Engineer: What surface does the binder cover on this target, a cyclophilin TM1367-like domain-containing protein from Thermocladium?

Analyst: A patch of strands and adjoining loops, where hydrophobic side chains lie among charged and polar ones.

Engineer: Here is the target sequence: MKLILKFKDGTMVEVKVETSSSPVTVSKLIAAAPLNSSMIRAGPEAIIPLDLGVGPETFRTFARRGEVIYIPKSKQLIIAINNVDLGDRVNPIGFLLGDPDKLRPGPITIQRGD

And the starting design, an 87-residue minibinder: MSERELKEKRAEREIRKAIRELARLGFAAQQGEVDLKDVLPLVEKIYNKFKEAIDALRAIDVEVSKEYIEQLESAEEWAEELREELQ

Co-folded model of the target and the binder:
Amino acid sequence: MKLILKFKDGTMVEVKVETSSSPVTVSKLIAAAPLNSSMIRAGPEAIIPLDLGVGPETFRTFARRGEVIYIPKSKQLIIAINNVDLGDRVNPIGFLLGDPDKLRPGPITIQRGD
Amino acid sequence: MSERELKEKRAEREIRKAIRELARLGFAAQQGEVDLKDVLPLVEKIYNKFKEAIDALRAIDVEVSKEYIEQLESAEEWAEELREELQ
Repeated sequence: MKLILKFKDGTMVEVKVETSSSPVTVSKLIAAAPLNSSMIRAGPEAIIPLDLGVGPETFRTFARRGEVIYIPKSKQLIIAINNVDLGDRVNPIGFLLGDPDKLRPGPITIQRGD
Repeated sequence: MSERELKEKRAEREIRKAIRELARLGFAAQQGEVDLKDVLPLVEKIYNKFKEAIDALRAIDVEVSKEYIEQLESAEEWAEELREELQ
């Protein structure tokens, strides 16, 4: 299954969704799509505010380059531009298909791509 | 890992946490989900933690990225805007 991130300039990037680690978070994210948010860069993190109303599903606190994870505490979807220790429990969602360095800050839409 | 490297990583993580918290508050305020009277003291508290983390990097002679400085300045500007709005 895939999700599509659509940027203001029309650029699209895909996320390959993995359901095994965070099935509740993935289910809620898919059900919420399509949705609008915005993206902000902070060093190795691309930050997308998003309230899915879910709690932690794993004990993991880090992300690898290209991973997409959700942080229940701060209510954000994060795409790791590089390996990063988030310092909070994360719910892994999947992996970006493409180069994380090409993500663009600003308005975005998240939609189903299947 | 050296003590200097450990201090650097901790400070950078605190900067990113502050940016995440500010982004969450900004989005909630934009959606009308929070009272601006409640937002201002939170922004001021987060700004202070953000600035402390930047100062910690400077204290160990780590150059702070322009992106982080711009984010800190944006937070200060937002706090000023909130103060004016709430007068």

Analyst: All structures and outcomes here are computed, not measured. The binder's first helix lays R13, R16, K17, I19, R20, R24 and F27 along the patch. Its third helix brings E67, Y68 and Q71 to the target's R41 and A42.

Engineer: Step one mutates the binder with K17Q, S65H and Q71N. How does it fare?

Analyst: It outperforms the start in silico and becomes the current lead. H65, in a loop, newly meets target G43, N71 keeps the hydrogen bond to target R41's backbone, and Q17 leaves target G87. Elsewhere, binder E67 gains a salt bridge to R41, while those to target D85 and D88 disappear and binder R24 approaches target K75. No single mutation can take the credit.

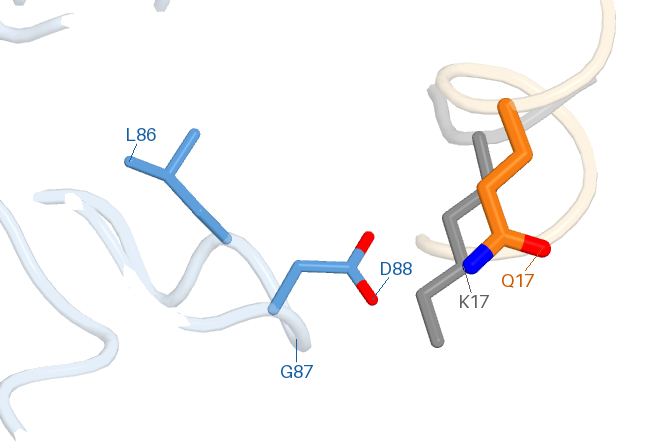
K17Q near target L86, G87 and D88, with the old side chain gray, the new one orange and target residues blue. Dashes in these pictures mark polar contacts in a single prediction; a bond that most other predictions lack is treated as absent in the text.

Engineer: What about R24P, in the first helix?

Analyst: It underperforms the current lead in silico. Arginine sits against the like-charged target K75, but with proline the binder cannot be placed reliably. Proline lacks a backbone amide hydrogen and probably disturbs the helix.

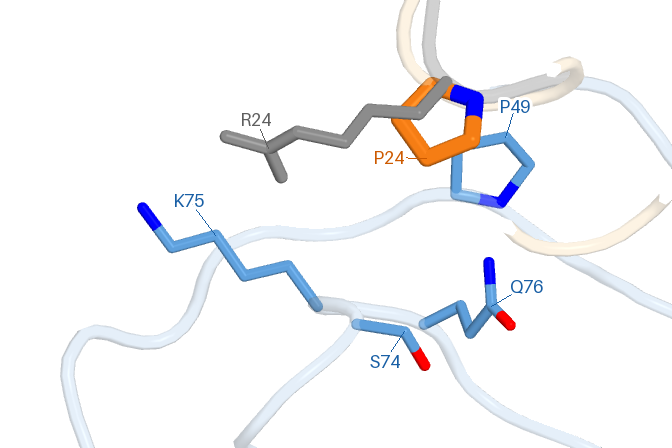
R24P beside target S74, K75 and Q76.

Engineer: And R20L, a turn earlier?

Analyst: That underperforms heavily in silico. R20 forms a salt bridge with target E45, lies against I47 and Q76, and hydrogen-bonds to L86's backbone. Leucine offers no charge or side-chain donors, which may be why the modelled complex becomes uncertain.

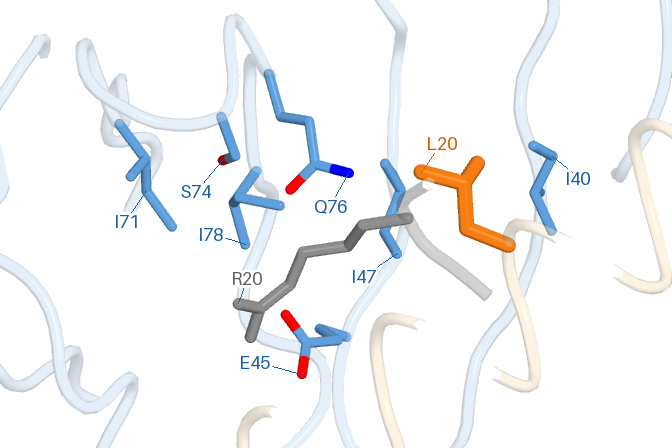
R20L among target E45, I47, I71 and Q76.

Engineer: Suppose A23W and R24Y go in together.

Analyst: The pair underperforms in silico, with no dependable placement. A23 only grazes target I40, I47 and P49, and R24 adjoins K75. Large neighboring rings may crowd this stretch, though either could be responsible.

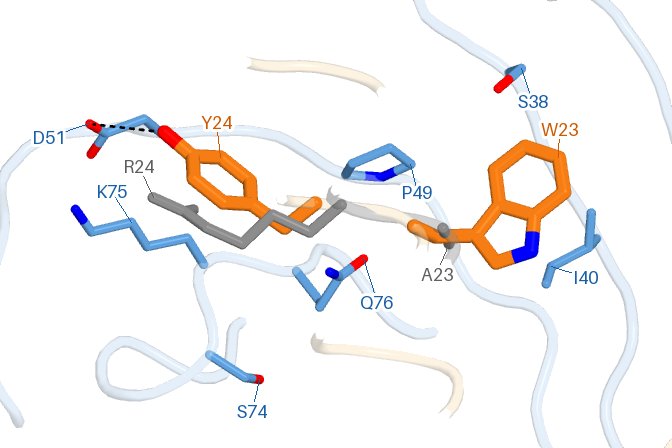
A23W and R24Y facing target I40, P49, K75 and Q76.

Engineer: How do R16K, A23L and E67L do?

Analyst: They underperform by a wide margin in silico, and the binding mode is unresolved. R16 pairs with target E45 and hydrogen-bonds to D85's backbone; lysine keeps the charge but lacks arginine's spread of donors. Leucine adds bulk at 23 and cannot pair with target R41 from 67. Any of these might contribute.

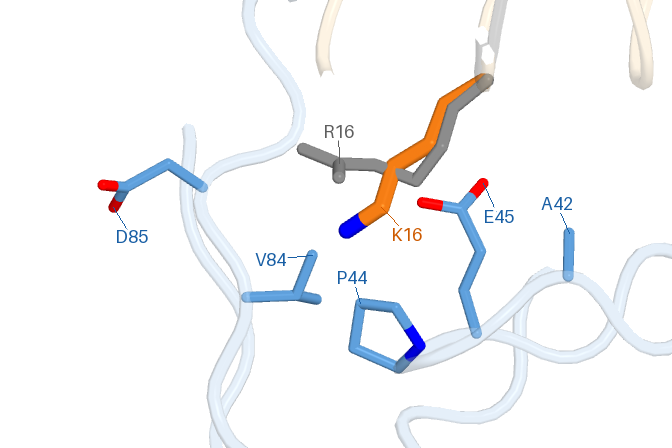
R16K near target E45 and D85, with the variant laid onto the earlier design's pose.

Engineer: What does R24S do?

Analyst: It strongly outperforms the current lead in silico and replaces it. The positive charge beside target K75 is gone, and serine hydrogen-bonds to target Q76 and the backbone of S74. Proline also removes the charge, so the gain probably depends on a small polar group that the helix tolerates.

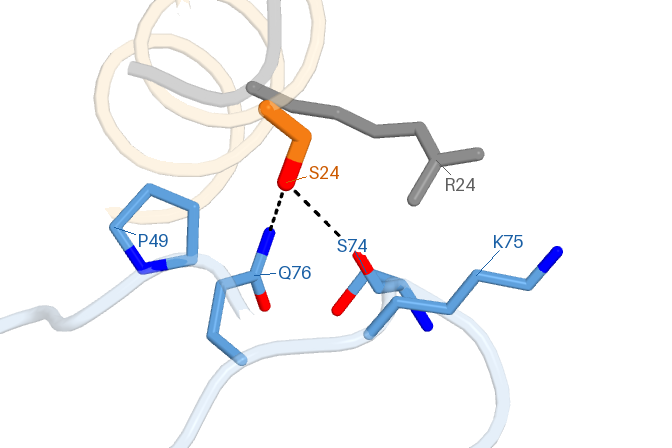
R24S beside target S74, K75 and Q76.

Engineer: Next come Q17Y, F27M and Y68R.

Analyst: In silico, these underperform badly. Q17 only brushes target D88, but F27 covers target S37 and P49, and Y68 rests on A42. Losing those rings may cost useful packing, though the variant's placement is too uncertain to tell.

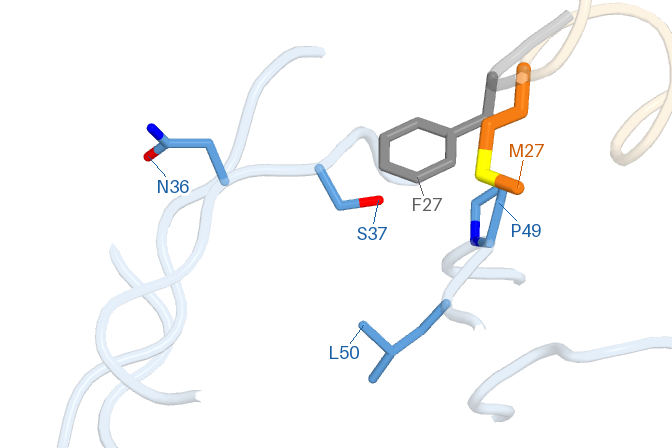
F27M near target N36, S37 and P49.

Engineer: What happens with A23E and E67S?

Analyst: The design underperforms in silico. E23 reaches target I40 and P49, putting a charge against hydrophobic groups. S67 keeps the hydrogen bond to target G43's backbone but loses the R41 salt bridge. Binder I19, S24 and F27 also lose contact with target I47, Q76 and S37 respectively, suggesting the first helix shifts.

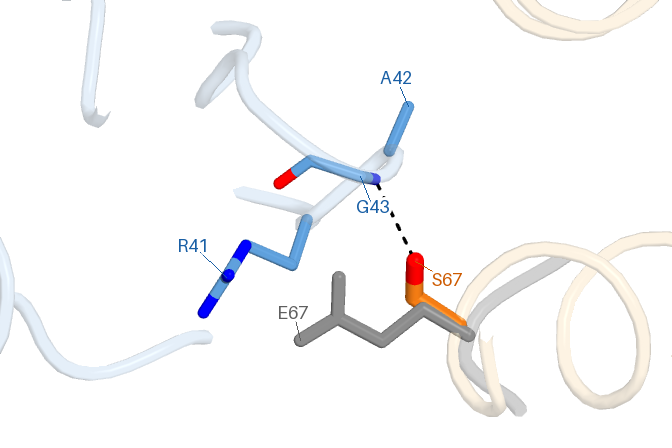
E67S beside target R41, A42 and G43.

Engineer: And R13F with A23F?

Analyst: They underperform markedly in silico. F23 gains contact with target S38, I40, I47 and P49, yet binder I19 leaves I47 and binder E67 loses its salt bridge. F13 keeps target G87 but loses L86. The ring at 23 may wedge the partners apart, although its effect is not isolated.

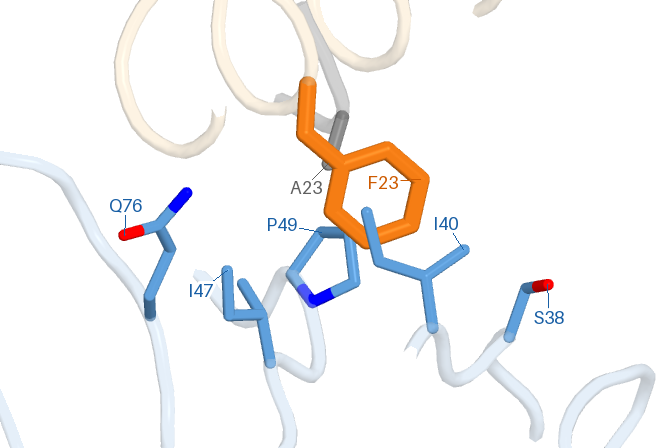
A23F against target S38, I40, I47 and P49.

Engineer: What about E67W alone, in the third helix?

Analyst: It underperforms severely in silico, leaving no trustworthy model of the complex. Glutamate pairs with target R41 and hydrogen-bonds to G43's backbone. Tryptophan is probably too bulky and nonpolar for that spot.

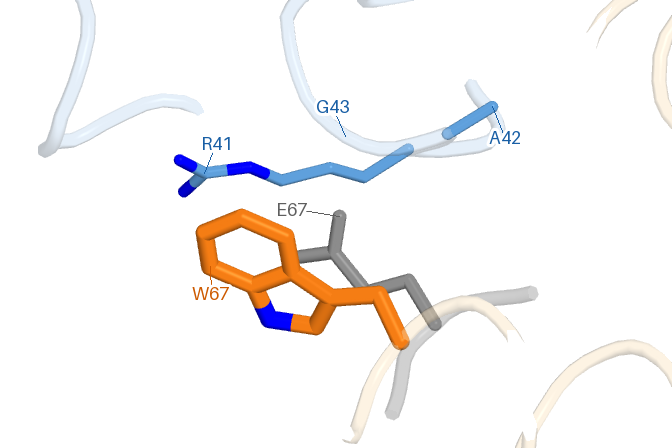
E67W near target R41, A42 and G43.

Engineer: And E67Q?

Analyst: Glutamine underperforms in silico. It still touches target R41 and bonds to G43's backbone, but the salt bridge is gone. With the size nearly unchanged, the missing negative charge is the likely cause.

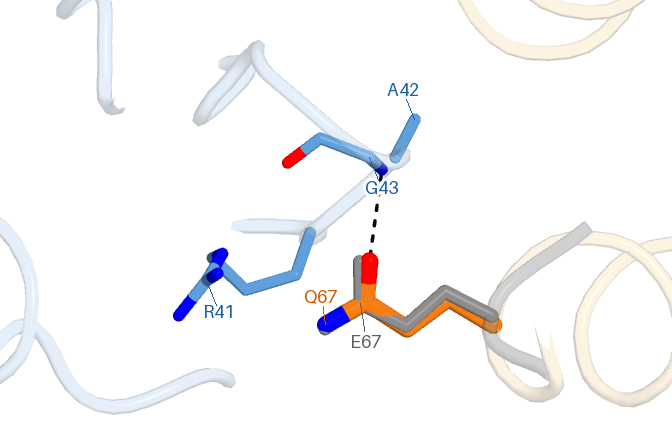
E67Q next to target R41, A42 and G43.

Engineer: How about I19V and Y68F?

Analyst: Together they underperform sharply in silico, and the binder's position becomes doubtful. I19 spans target A42 and I47, while Y68 also meets A42. Valine may fall short, or tyrosine's hydroxyl may matter in a way the contacts don't reveal.

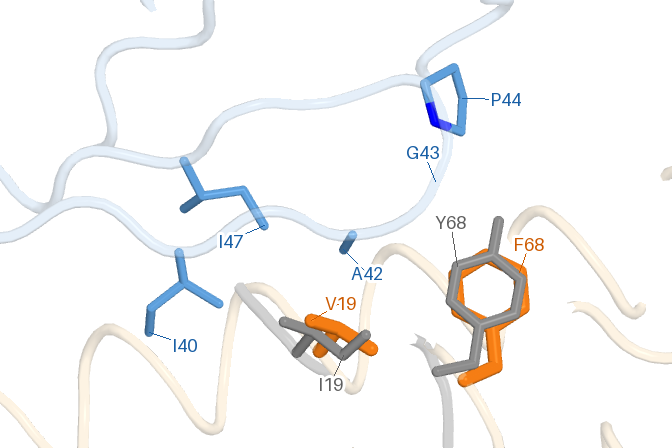
I19V and Y68F around target A42, G43 and I47.

Engineer: What does E67D give?

Analyst: A new current lead, since it outperforms in silico. Aspartate lies along target R41, A42 and G43 and keeps the hydrogen bond to G43's backbone. The salt bridge is no longer seen, so that pairing is not essential. A shorter side chain that stays negative near R41 seems to fit better.

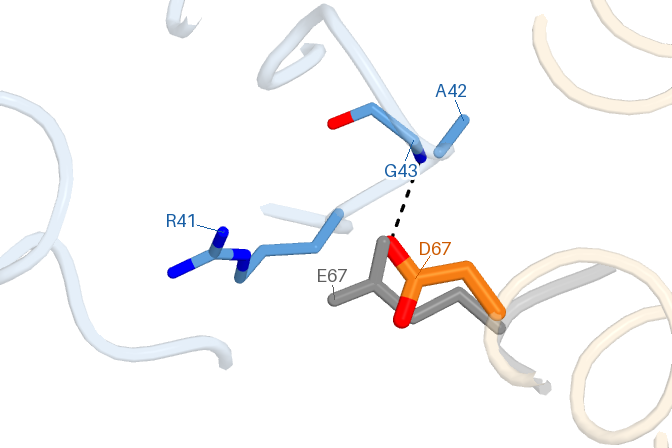
E67D alongside target R41, A42 and G43.

Engineer: Now Q17K and A18L, in the first helix.

Analyst: This pair outperforms in silico and is carried forward. The restored lysine settles against target G87, where glutamine only skimmed D88, and binder R13 regains its salt bridge with target D85. Lysine may suit this acidic loop. L18 has no persistent target contact but could act through the helix, so their shares are unknown.

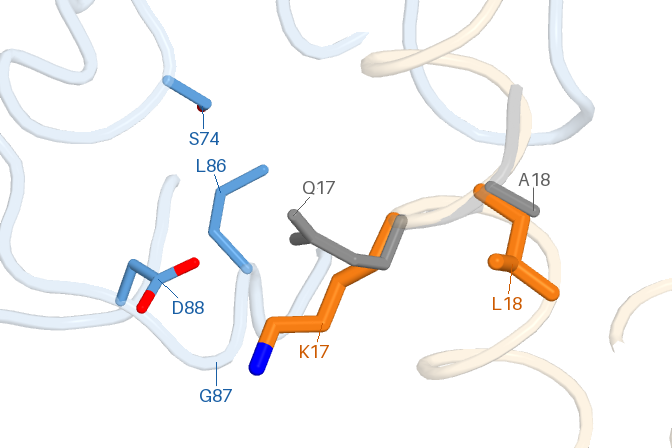
Q17K and A18L with target L86, G87 and D88.

Engineer: What of R16Y, H65Q and N71E?

Analyst: They underperform the current lead greatly in silico, without a reliable binding mode. Tyrosine cannot reproduce R16's salt bridge to target E45. The other mutations alter H65's contact with target G43 and remove N71's side-chain donor near target R41's backbone, so the cause is unclear.

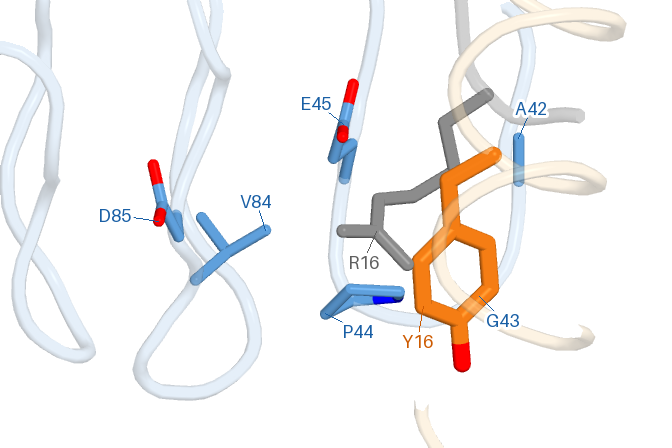
R16Y near target P44, E45, V84 and D85.

Engineer: And R16A with S24N?

Analyst: In silico, that underperforms by a long way. A16 scarcely reaches target E45, losing the salt bridge, the hydrogen bond to D85's backbone and the packing against P44 and V84. N24 still bonds to target Q76 and adds S74's backbone, so losing the arginine is the likelier cause.

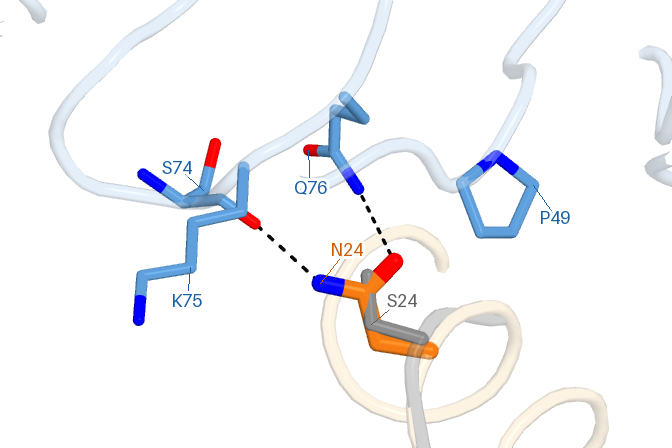
S24N beside target S74, K75 and Q76.

Engineer: How do R13K, I19M and Y68K compare?

Analyst: They underperform substantially in silico, and the complex is poorly defined. R13 pairs with target D85, while I19 and Y68 flank target A42. Flexible replacements may hold these contacts less well, but the effects cannot be separated.

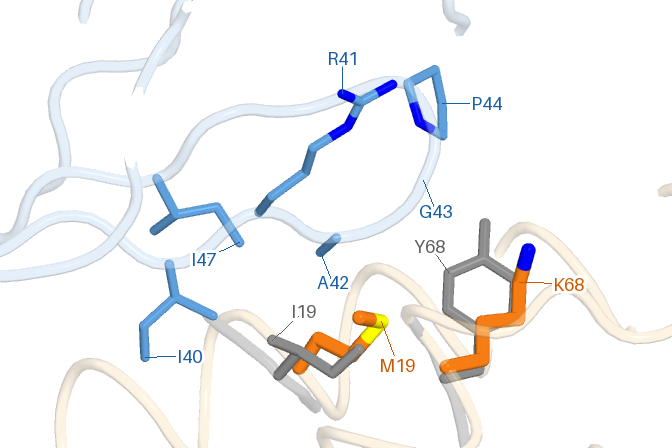
I19M and Y68K around target R41, A42 and I47.

Engineer: What about K9Q, early in the first helix?

Analyst: It roughly ties the current lead in silico and is not kept. Neither side chain makes lasting contact with the target, so this charge appears to matter little.

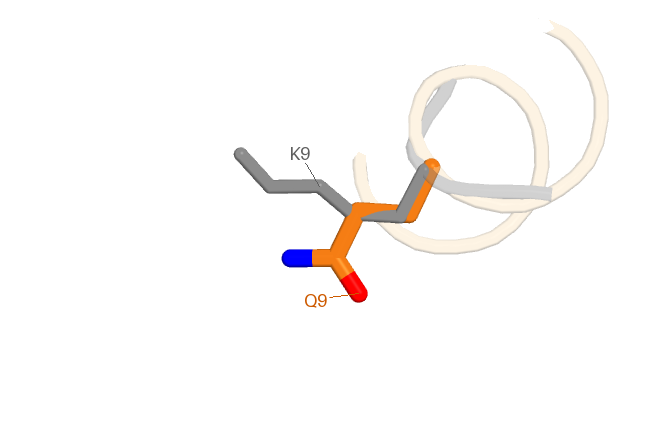
K9Q, with no target residue close enough to draw.

Engineer: And L22F with F50L, in the first and second helices?

Analyst: Performance in silico is about level, so the current lead stays. Both are hydrophobic swaps at positions that do not steadily touch the target before or after.

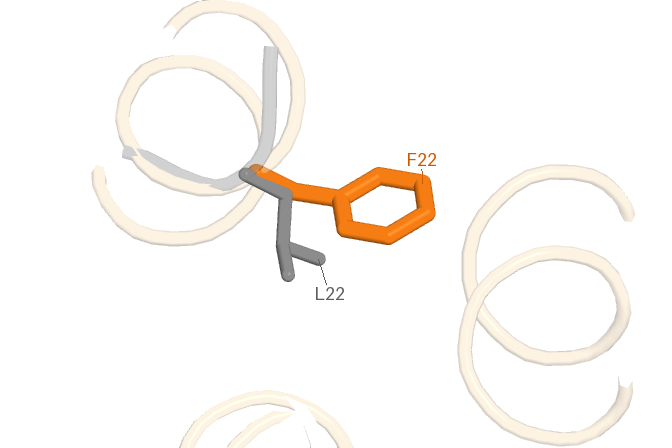
L22F, with no target residue near enough to show.

Engineer: Which design is best overall?

Analyst: The one carrying A18L, R24S, S65H, E67D and Q71N, with K17 restored. It far outperforms the start in silico, and its predicted interface is confident.

Its sequence is: MSERELKEKRAEREIRKLIRELASLGFAAQQGEVDLKDVLPLVEKIYNKFKEAIDALRAIDVEVHKDYIENLESAEEWAEELREELQ

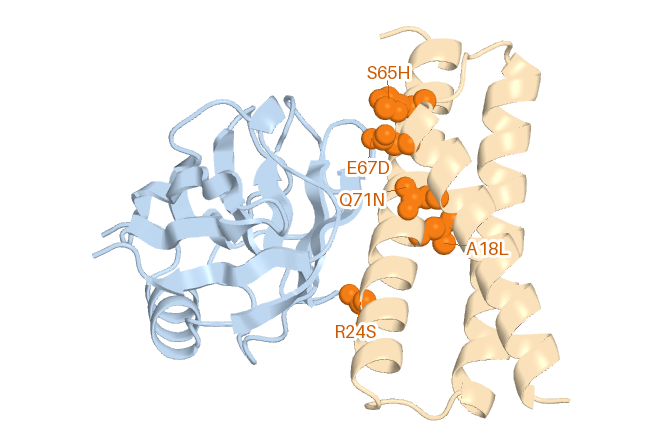
The whole final complex, with the target pale blue, the binder pale orange and side chains that differ from the start as orange spheres.

Engineer: So what does this target want from a binder?

Analyst: The predictions favor arginines at binder positions 16 and 20, pairing with target E45 and hydrogen-bonding to the backbone of D85 and L86. R13 and K17 accompany them along that acidic loop. Position 24 favors a small polar residue such as serine, bonding to target Q76, and position 67 a short acid beside target R41 to G43. These two preferences and the need for R20 rest on single mutations.

With less certainty, the predictions favor keeping I19 over target A42 and I47, F27 over P49, Y68 on A42, H65 at G43 and N71 at R41's backbone. They also favor a small residue at binder position 23, though larger ones appear only alongside other mutations. They argue against replacing the central arginines, placing proline or a positive charge at 24, and putting a bulky or neutral side chain at 67.